The starting design is a 93-residue minibinder that lays two helices against its target, a bacterial protein with an ArsR-type helix-turn-helix domain.

Target: MTMVAGPPWDGLDKIIHVRARLGIVASLAARGAMSFGDLKETLEMSDGNLSVHVRTLEEAGYLEVTKEFVRRRPRTTMRLTTRGEQAFRDYVDCLESIVSPNNKR

Starting design: SHNLTPKEKKEAAEREEHKREARKTLRLLKRALRRSLRHIRRLRRRARRLRRRRSPEFGRVAAQYLDSVEKYKFVKETYRLLRAAMKTPIKQP

The two are predicted to dock like this:
Amino acid sequence: MTMVAGPPWDGLDKIIHVRARLGIVASLAARGAMSFGDLKETLEMSDGNLSVHVRTLEEAGYLEVTKEFVRRRPRTTMRLTTRGEQAFRDYVDCLESIVSPNNKR
Amino acid sequence: SHNLTPKEKKEAAEREEHKREARKTLRLLKRALRRSLRHIRRLRRRARRLRRRRSPEFGRVAAQYLDSVEKYKFVKETYRLLRAAMKTPIKQP
């Protein structure tokens, strides 16, 4: 759930600035491609909750979902798109700016 | 010990690149958190002084302190999530 009660967080991406989605994006940014199962375990999310947020990120163009076969078993794999990687970098830069004592200079 | 396929080599290189970028991001966030915490401590001390003196500026500085604490918490949460994501999943099922 988004915690924004107005515009005090200028420039923060509303899609990423949700705890669940931030976790997903940060995980993919750090590890690259991850299976649905690995991501679910890493974030300790239910299947349904993870699916909803993955769909939101996919619709925003931030991640792509592919079906692959690993040892002849289907596996759903997710990775950030180039747009998603850039959006996460921008989000981090915005966070740094927001907490910096020098951002008003 | 075994030769990787071209696909496996590309995937391994991508994972290593992502880890490298994540480490850089963690260093940046950690530095930002340290600076932010020092600023928060200064605001807290100033707010306490203004409260003791019953200054009309107390409310404004107290609000600045609380706002800075909320921003710090969110940046720290981002740092924690990214750091946790860097852990090896070997201990997971």

The first helix runs from the target's A29–G32 stretch past V92, E96 and V99. The second covers target W9, L22, A26 and L95, mostly with nonpolar side chains. Every structure here is computed, and every change in binding reflects a model's judgment of the interface rather than a measurement.

Each candidate is compared with the parent, the best design so far. Replacements are always in the binder, and the contact partners named are the target's.

## Candidate 1: L82R, K87M

L82 rests against target A26, while K87 only grazes R31. Predicted affinity is far lower, and the model cannot place the binder reliably. A charged arginine may be hard to accommodate on this nonpolar patch, though K87M could contribute.

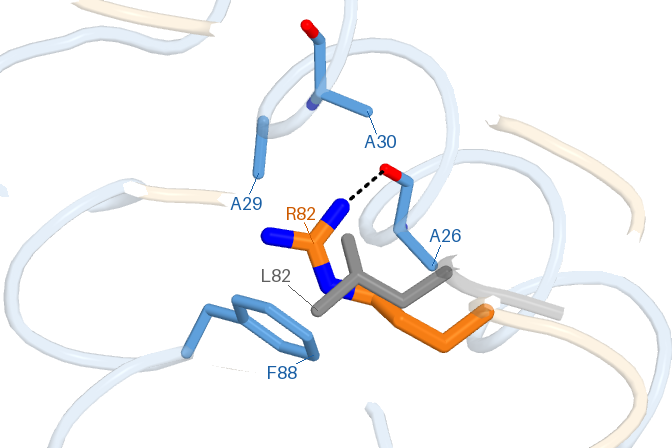
L82R near target A26 and F88, with the old side chain gray, the new one orange and target residues blue. Throughout, dashed lines are the polar contacts of just the one model drawn; the text counts only contacts that most of the models share.

## Candidate 2: H18Y, K71M, K87R, P89F

H18 lies against target A29, R31 and G32 and hydrogen-bonds to E85. K71 contacts W9 and I98, and K87 and P89 brush R31.

This is a much poorer predicted binder. Y18 keeps G32 and the hydrogen bond but loses A29 and R31, perhaps because its larger ring fits less snugly. M71 adds V99 and F89 meets R31, while R87 has no steady partner and binder F74 leaves W9.

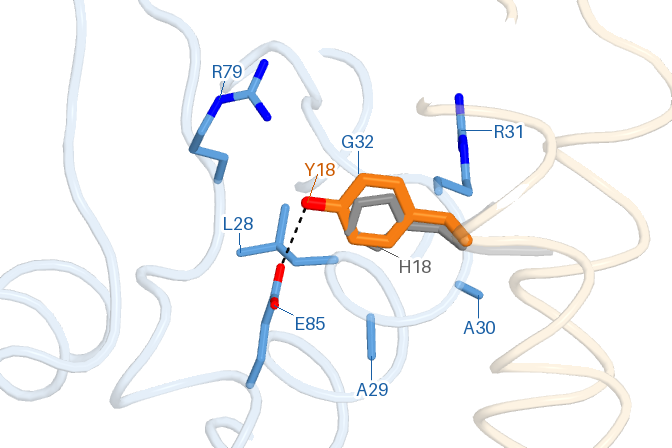
H18Y beside target A29, R31, G32 and E85.

## Candidate 3: E70W, K71I

E70 skims target W9, which K71 contacts along with I98. Predicted affinity comes out much lower. W70 only grazes H17, and I71 trades W9 for V99. Binder F74 also loses W9, so a looser hold on that tryptophan may be part of the cost.

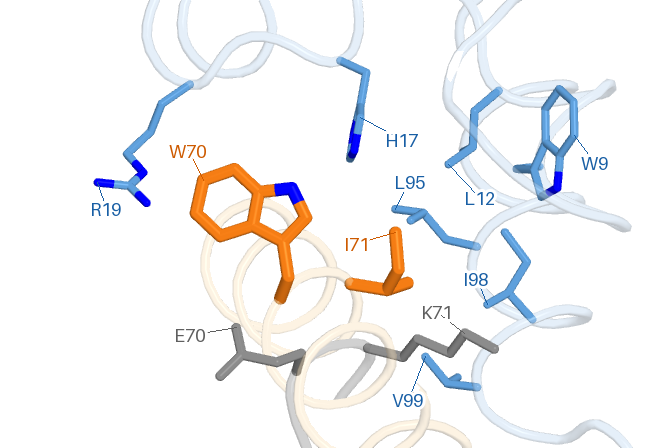
K71I and E70W among target W9, H17, I98 and V99.

## Candidate 4: E14R, S36E

E14 forms a salt bridge with target R79, and S36 sits against V99. The pair makes a poorer predicted binder. E36 still contacts V99, but R14 now brings a positive charge close to R79. Exchanging attraction for repulsion is the likeliest cause.

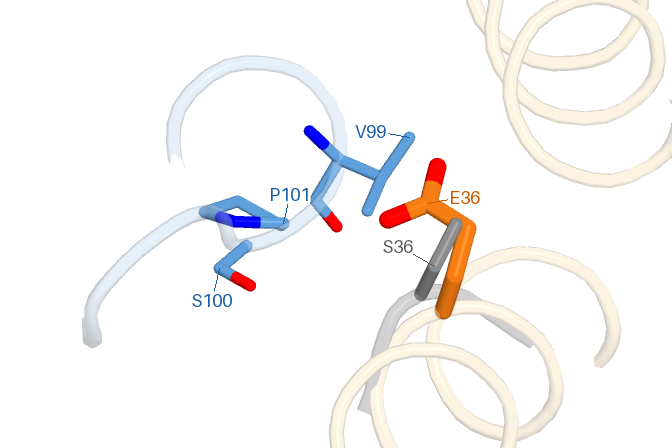
S36E beside target V99, S100 and P101.

## Candidate 5: H18Y, K19R, L29Q, P93F

H18 holds the target's A29–G32 stretch and E85, K19 brushes A30, L29 covers V92, and P93 has no steady partner. Predicted affinity is far lower, with no trustworthy binding arrangement. Making a hydrophobic contact polar at position 29 could hurt, but the four replacements cannot be separated.

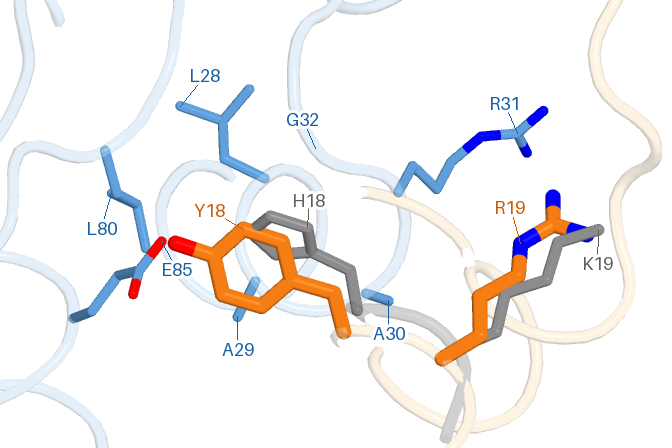
H18Y and K19R laid onto the parent's pose, near target A30, R31 and E85.

## Candidate 6: L29A, K87E

L29 presses against target V92, and K87 lightly touches R31. The result is a much poorer predicted binder. Alanine scarcely reaches V92, E87 finds no lasting partner, and binder H18 loses A29 and R31. Leucine's bulk may help seat the first helix.

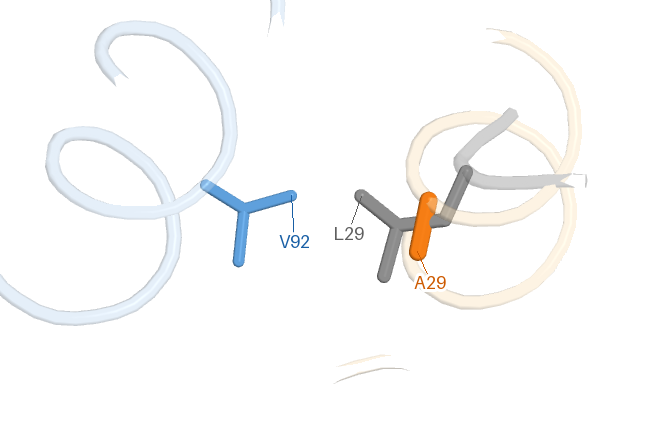
L29A opposite target V92.

## Candidate 7: L28H, K71V

L28 lies against target E96, and K71 against W9 and I98. Predicted affinity is about the same, so the parent stays. H28 hydrogen-bonds to E96 and V71 keeps both of the lysine's partners. Gains and losses elsewhere may cancel: binder D67 reaches P8 and W9, while H39 leaves P101.

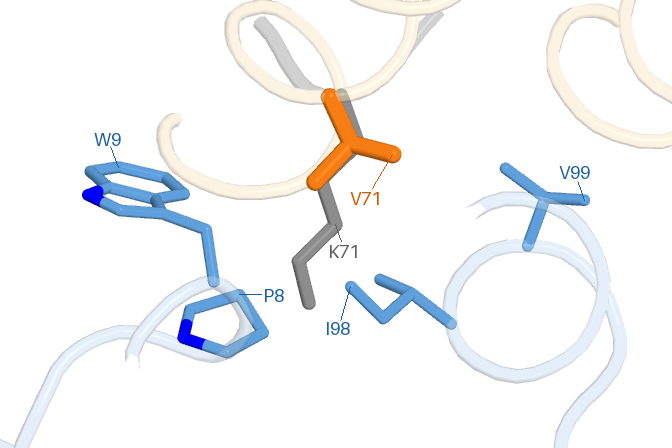
K71V near target W9 and I98.

## Candidate 8: H18Y, K71I

These replacements return as a pair, removing the histidine at target A29–G32 and the lysine at W9 and I98. Predicted affinity is lower. Y18 hydrogen-bonds to both R79 and E85 but loses A29, while I71 keeps the lysine's contacts. Binder F74, V75 and T78 lose W9, V99 and L95 respectively, and that hydrophobic packing may be worth more than the added bond.

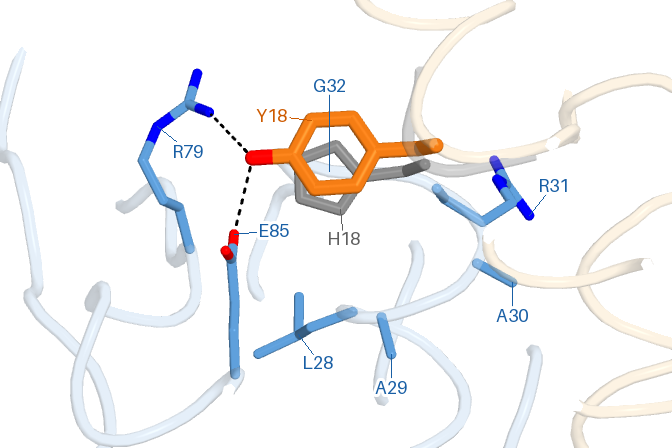
H18Y with target R31, G32, R79 and E85.

## Candidate 9: L28R, Q64R

L28 sets a nonpolar side chain against the target's acidic E96, and Q64 makes no steady contact. This is a better predicted binder and becomes the parent. R28 keeps the packing and forms salt bridges with D93 and E96. R64 stays clear of the target, so charge pairing at position 28 is the more plausible explanation.

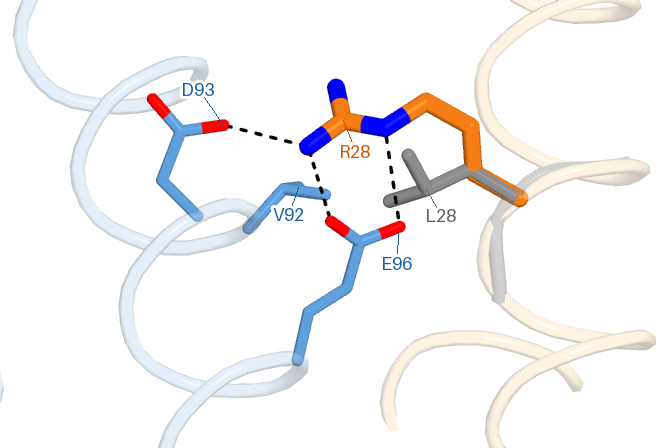
L28R beside target D93 and E96.

## Candidate 10: L29A, Q92K

L29 still covers target V92, while binder Q92 has no regular partner. Predicted affinity is far lower. Alanine again hardly reaches V92, and K92 gains nothing. As in candidate 6, binder H18 loses R31 and T78 loses L22, which strengthens the suspicion that shrinking L29 disturbs the wider interface.

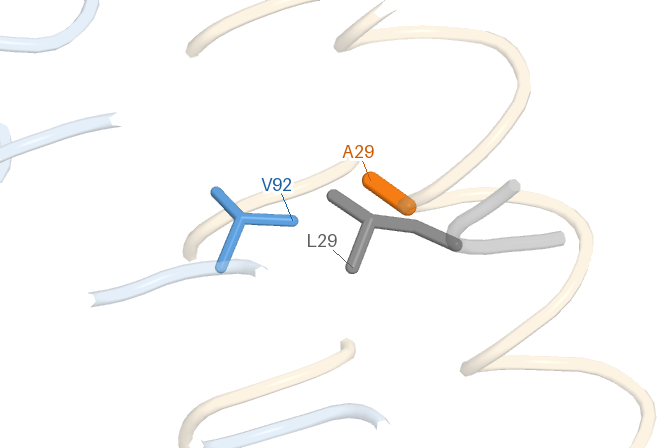
L29A facing target V92.

## Candidate 11: R28F, V75T

R28 pairs with target D93 and E96, and V75 contacts L95 and V99. Predicted affinity is essentially unchanged, and neither replacement is kept. F28 lies against V92 and E96, perhaps making up in packing what it loses in salt bridges. T75, similar in shape to valine, retains both contacts.

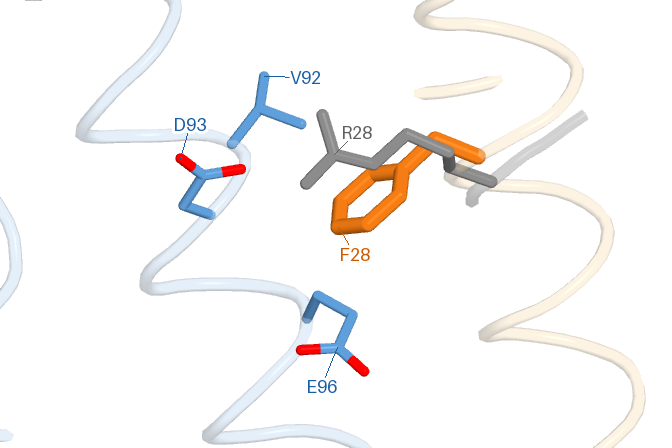
R28F near target V92, D93 and E96.

## Candidate 12: R28N, K71R

R28 bridges to target D93 and E96, while K71 in this parent touches P8, W9 and I98. Predicted affinity is higher, and both replacements carry forward.

N28 only grazes E96, but R71 hydrogen-bonds to the backbone of I98 while resting against that residue. The binder shifts, moving its L29 from V92 to L95 and E96. The new bond and seating may outweigh the lost salt bridges.

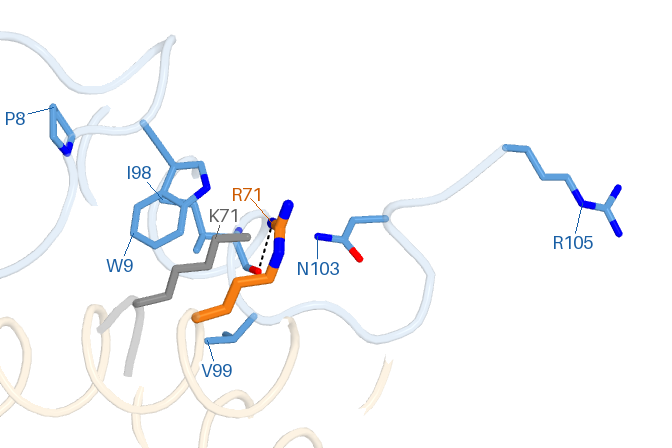
K71R near target P8, W9 and I98.

## Candidate 13: L29A, R71K, L81F, I90V

L29 now contacts target L95 and E96, R71 bonds to I98, L81 lies against R19 and L22, and I90 meets R31. Together these replacements give a much poorer predicted binder.

The pose shifts again. F81 adds G23 and L43, but A29 just brushes V92, K71 lacks the backbone bond, and V90 loses R31. Those losses probably exceed what the larger ring offers.

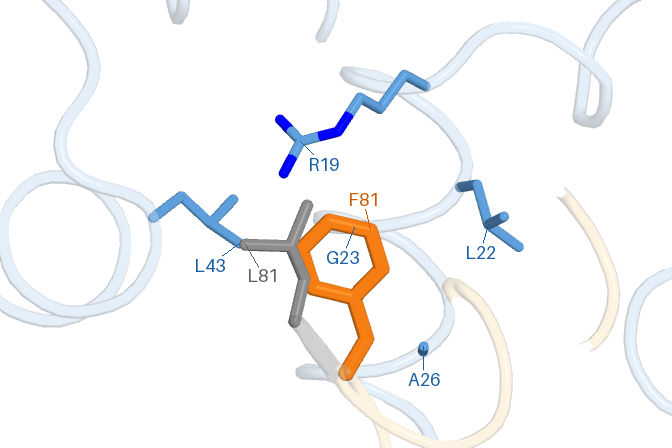
L81F near target R19, L22, G23 and L43, with the parent laid onto the new pose.

## Candidate 14: F74L, L81K

F74 nestles among target W9, L12, H17 and I98, and L81 contacts R19 and L22. Predicted affinity is much lower, and the binder's placement becomes uncertain. Lysine would put a positive charge by R19 and the nonpolar L22, a plausible penalty, though F74L may share responsibility.

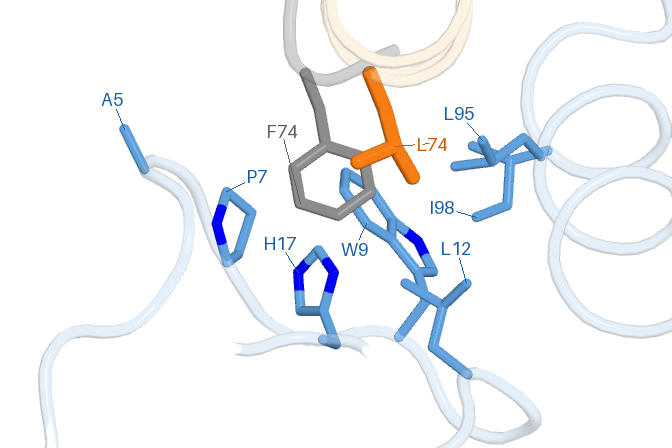
F74L laid onto the parent's pose, among target W9, L12, H17 and I98.

## Candidate 15: N28R, H39Y, A85I, M86F

N28 skims target E96 and H39 meets P101. A85 touches G23 and bonds through its backbone to R31, while M86 covers A26, A30 and F88.

Predicted affinity holds roughly level, so the parent remains. R28 restores both salt bridges, I85 adds A26 and S27, and Y39 and F86 keep their predecessors' partners. The contacts do not explain why these additions bring no gain.

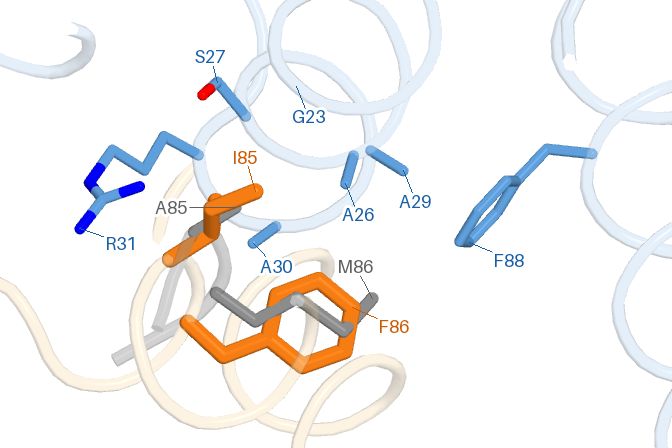
M86F and A85I near target G23, A26, S27, A30 and F88.

## Candidate 16: F74N, T78I, A85V, P89Q

F74 sits among target W9, L12, H17 and I98, and T78 contacts Y91 and L95. A85 meets G23 and R31, while P89 has no steady partner. This is a better predicted binder, and all four replacements are kept.

N74 contacts V4 and W9, and I78 keeps L95. V85 loses the backbone bond but fits against G23, A26, S27 and L43. Q89 reaches S27, A30, R31 and M34 and hydrogen-bonds to T42. Broader coverage at this end of the helix may drive the gain, though no replacement is tested alone.

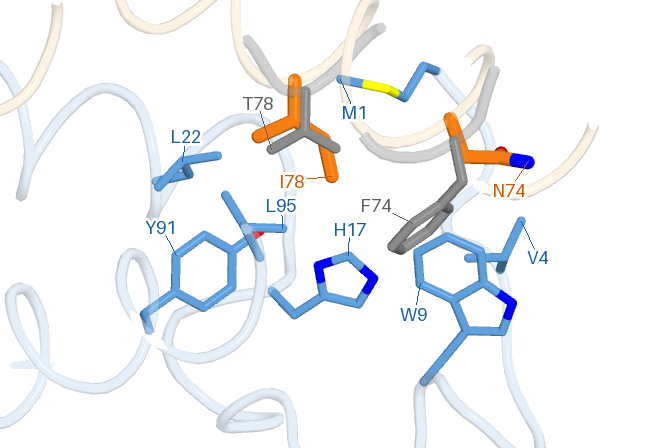
F74N and T78I near target V4, W9, Y91 and L95.

## What the predictions favor

Candidate 16 is the best design overall, with a confidently modelled interface and far higher predicted affinity than the start. It carries L28N, Q64R, K71R, F74N, T78I, A85V and P89Q.

Final design: SHNLTPKEKKEAAEREEHKREARKTLRNLKRALRRSLRHIRRLRRRARRLRRRRSPEFGRVAARYLDSVERYKNVKEIYRLLRAVMKTQIKQP

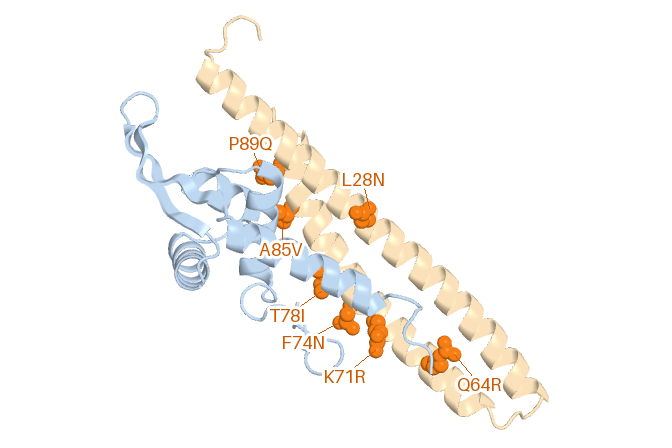
The final complex, target pale blue and binder pale orange, with side chains that differ from the start as orange spheres.

The predictions favor a nonpolar core, with binder L29, V75, I78, L81, L82, V85 and M86 covering target L22, A26, F88, L95 and V99. Around it they favor hydrogen bonders: histidine at 18 for the A29 backbone, arginine at 71 for the I98 backbone, and glutamine at 89 for T42. Position 28 accepts varied side chains, and 74 need not be aromatic.

Since replacements always come in groups, the cautions are inferences. The predictions argue against shrinking L29 or making it polar, placing tyrosine at 18, adding positive charge at 81 or 82, and facing target R79 with an arginine at 14.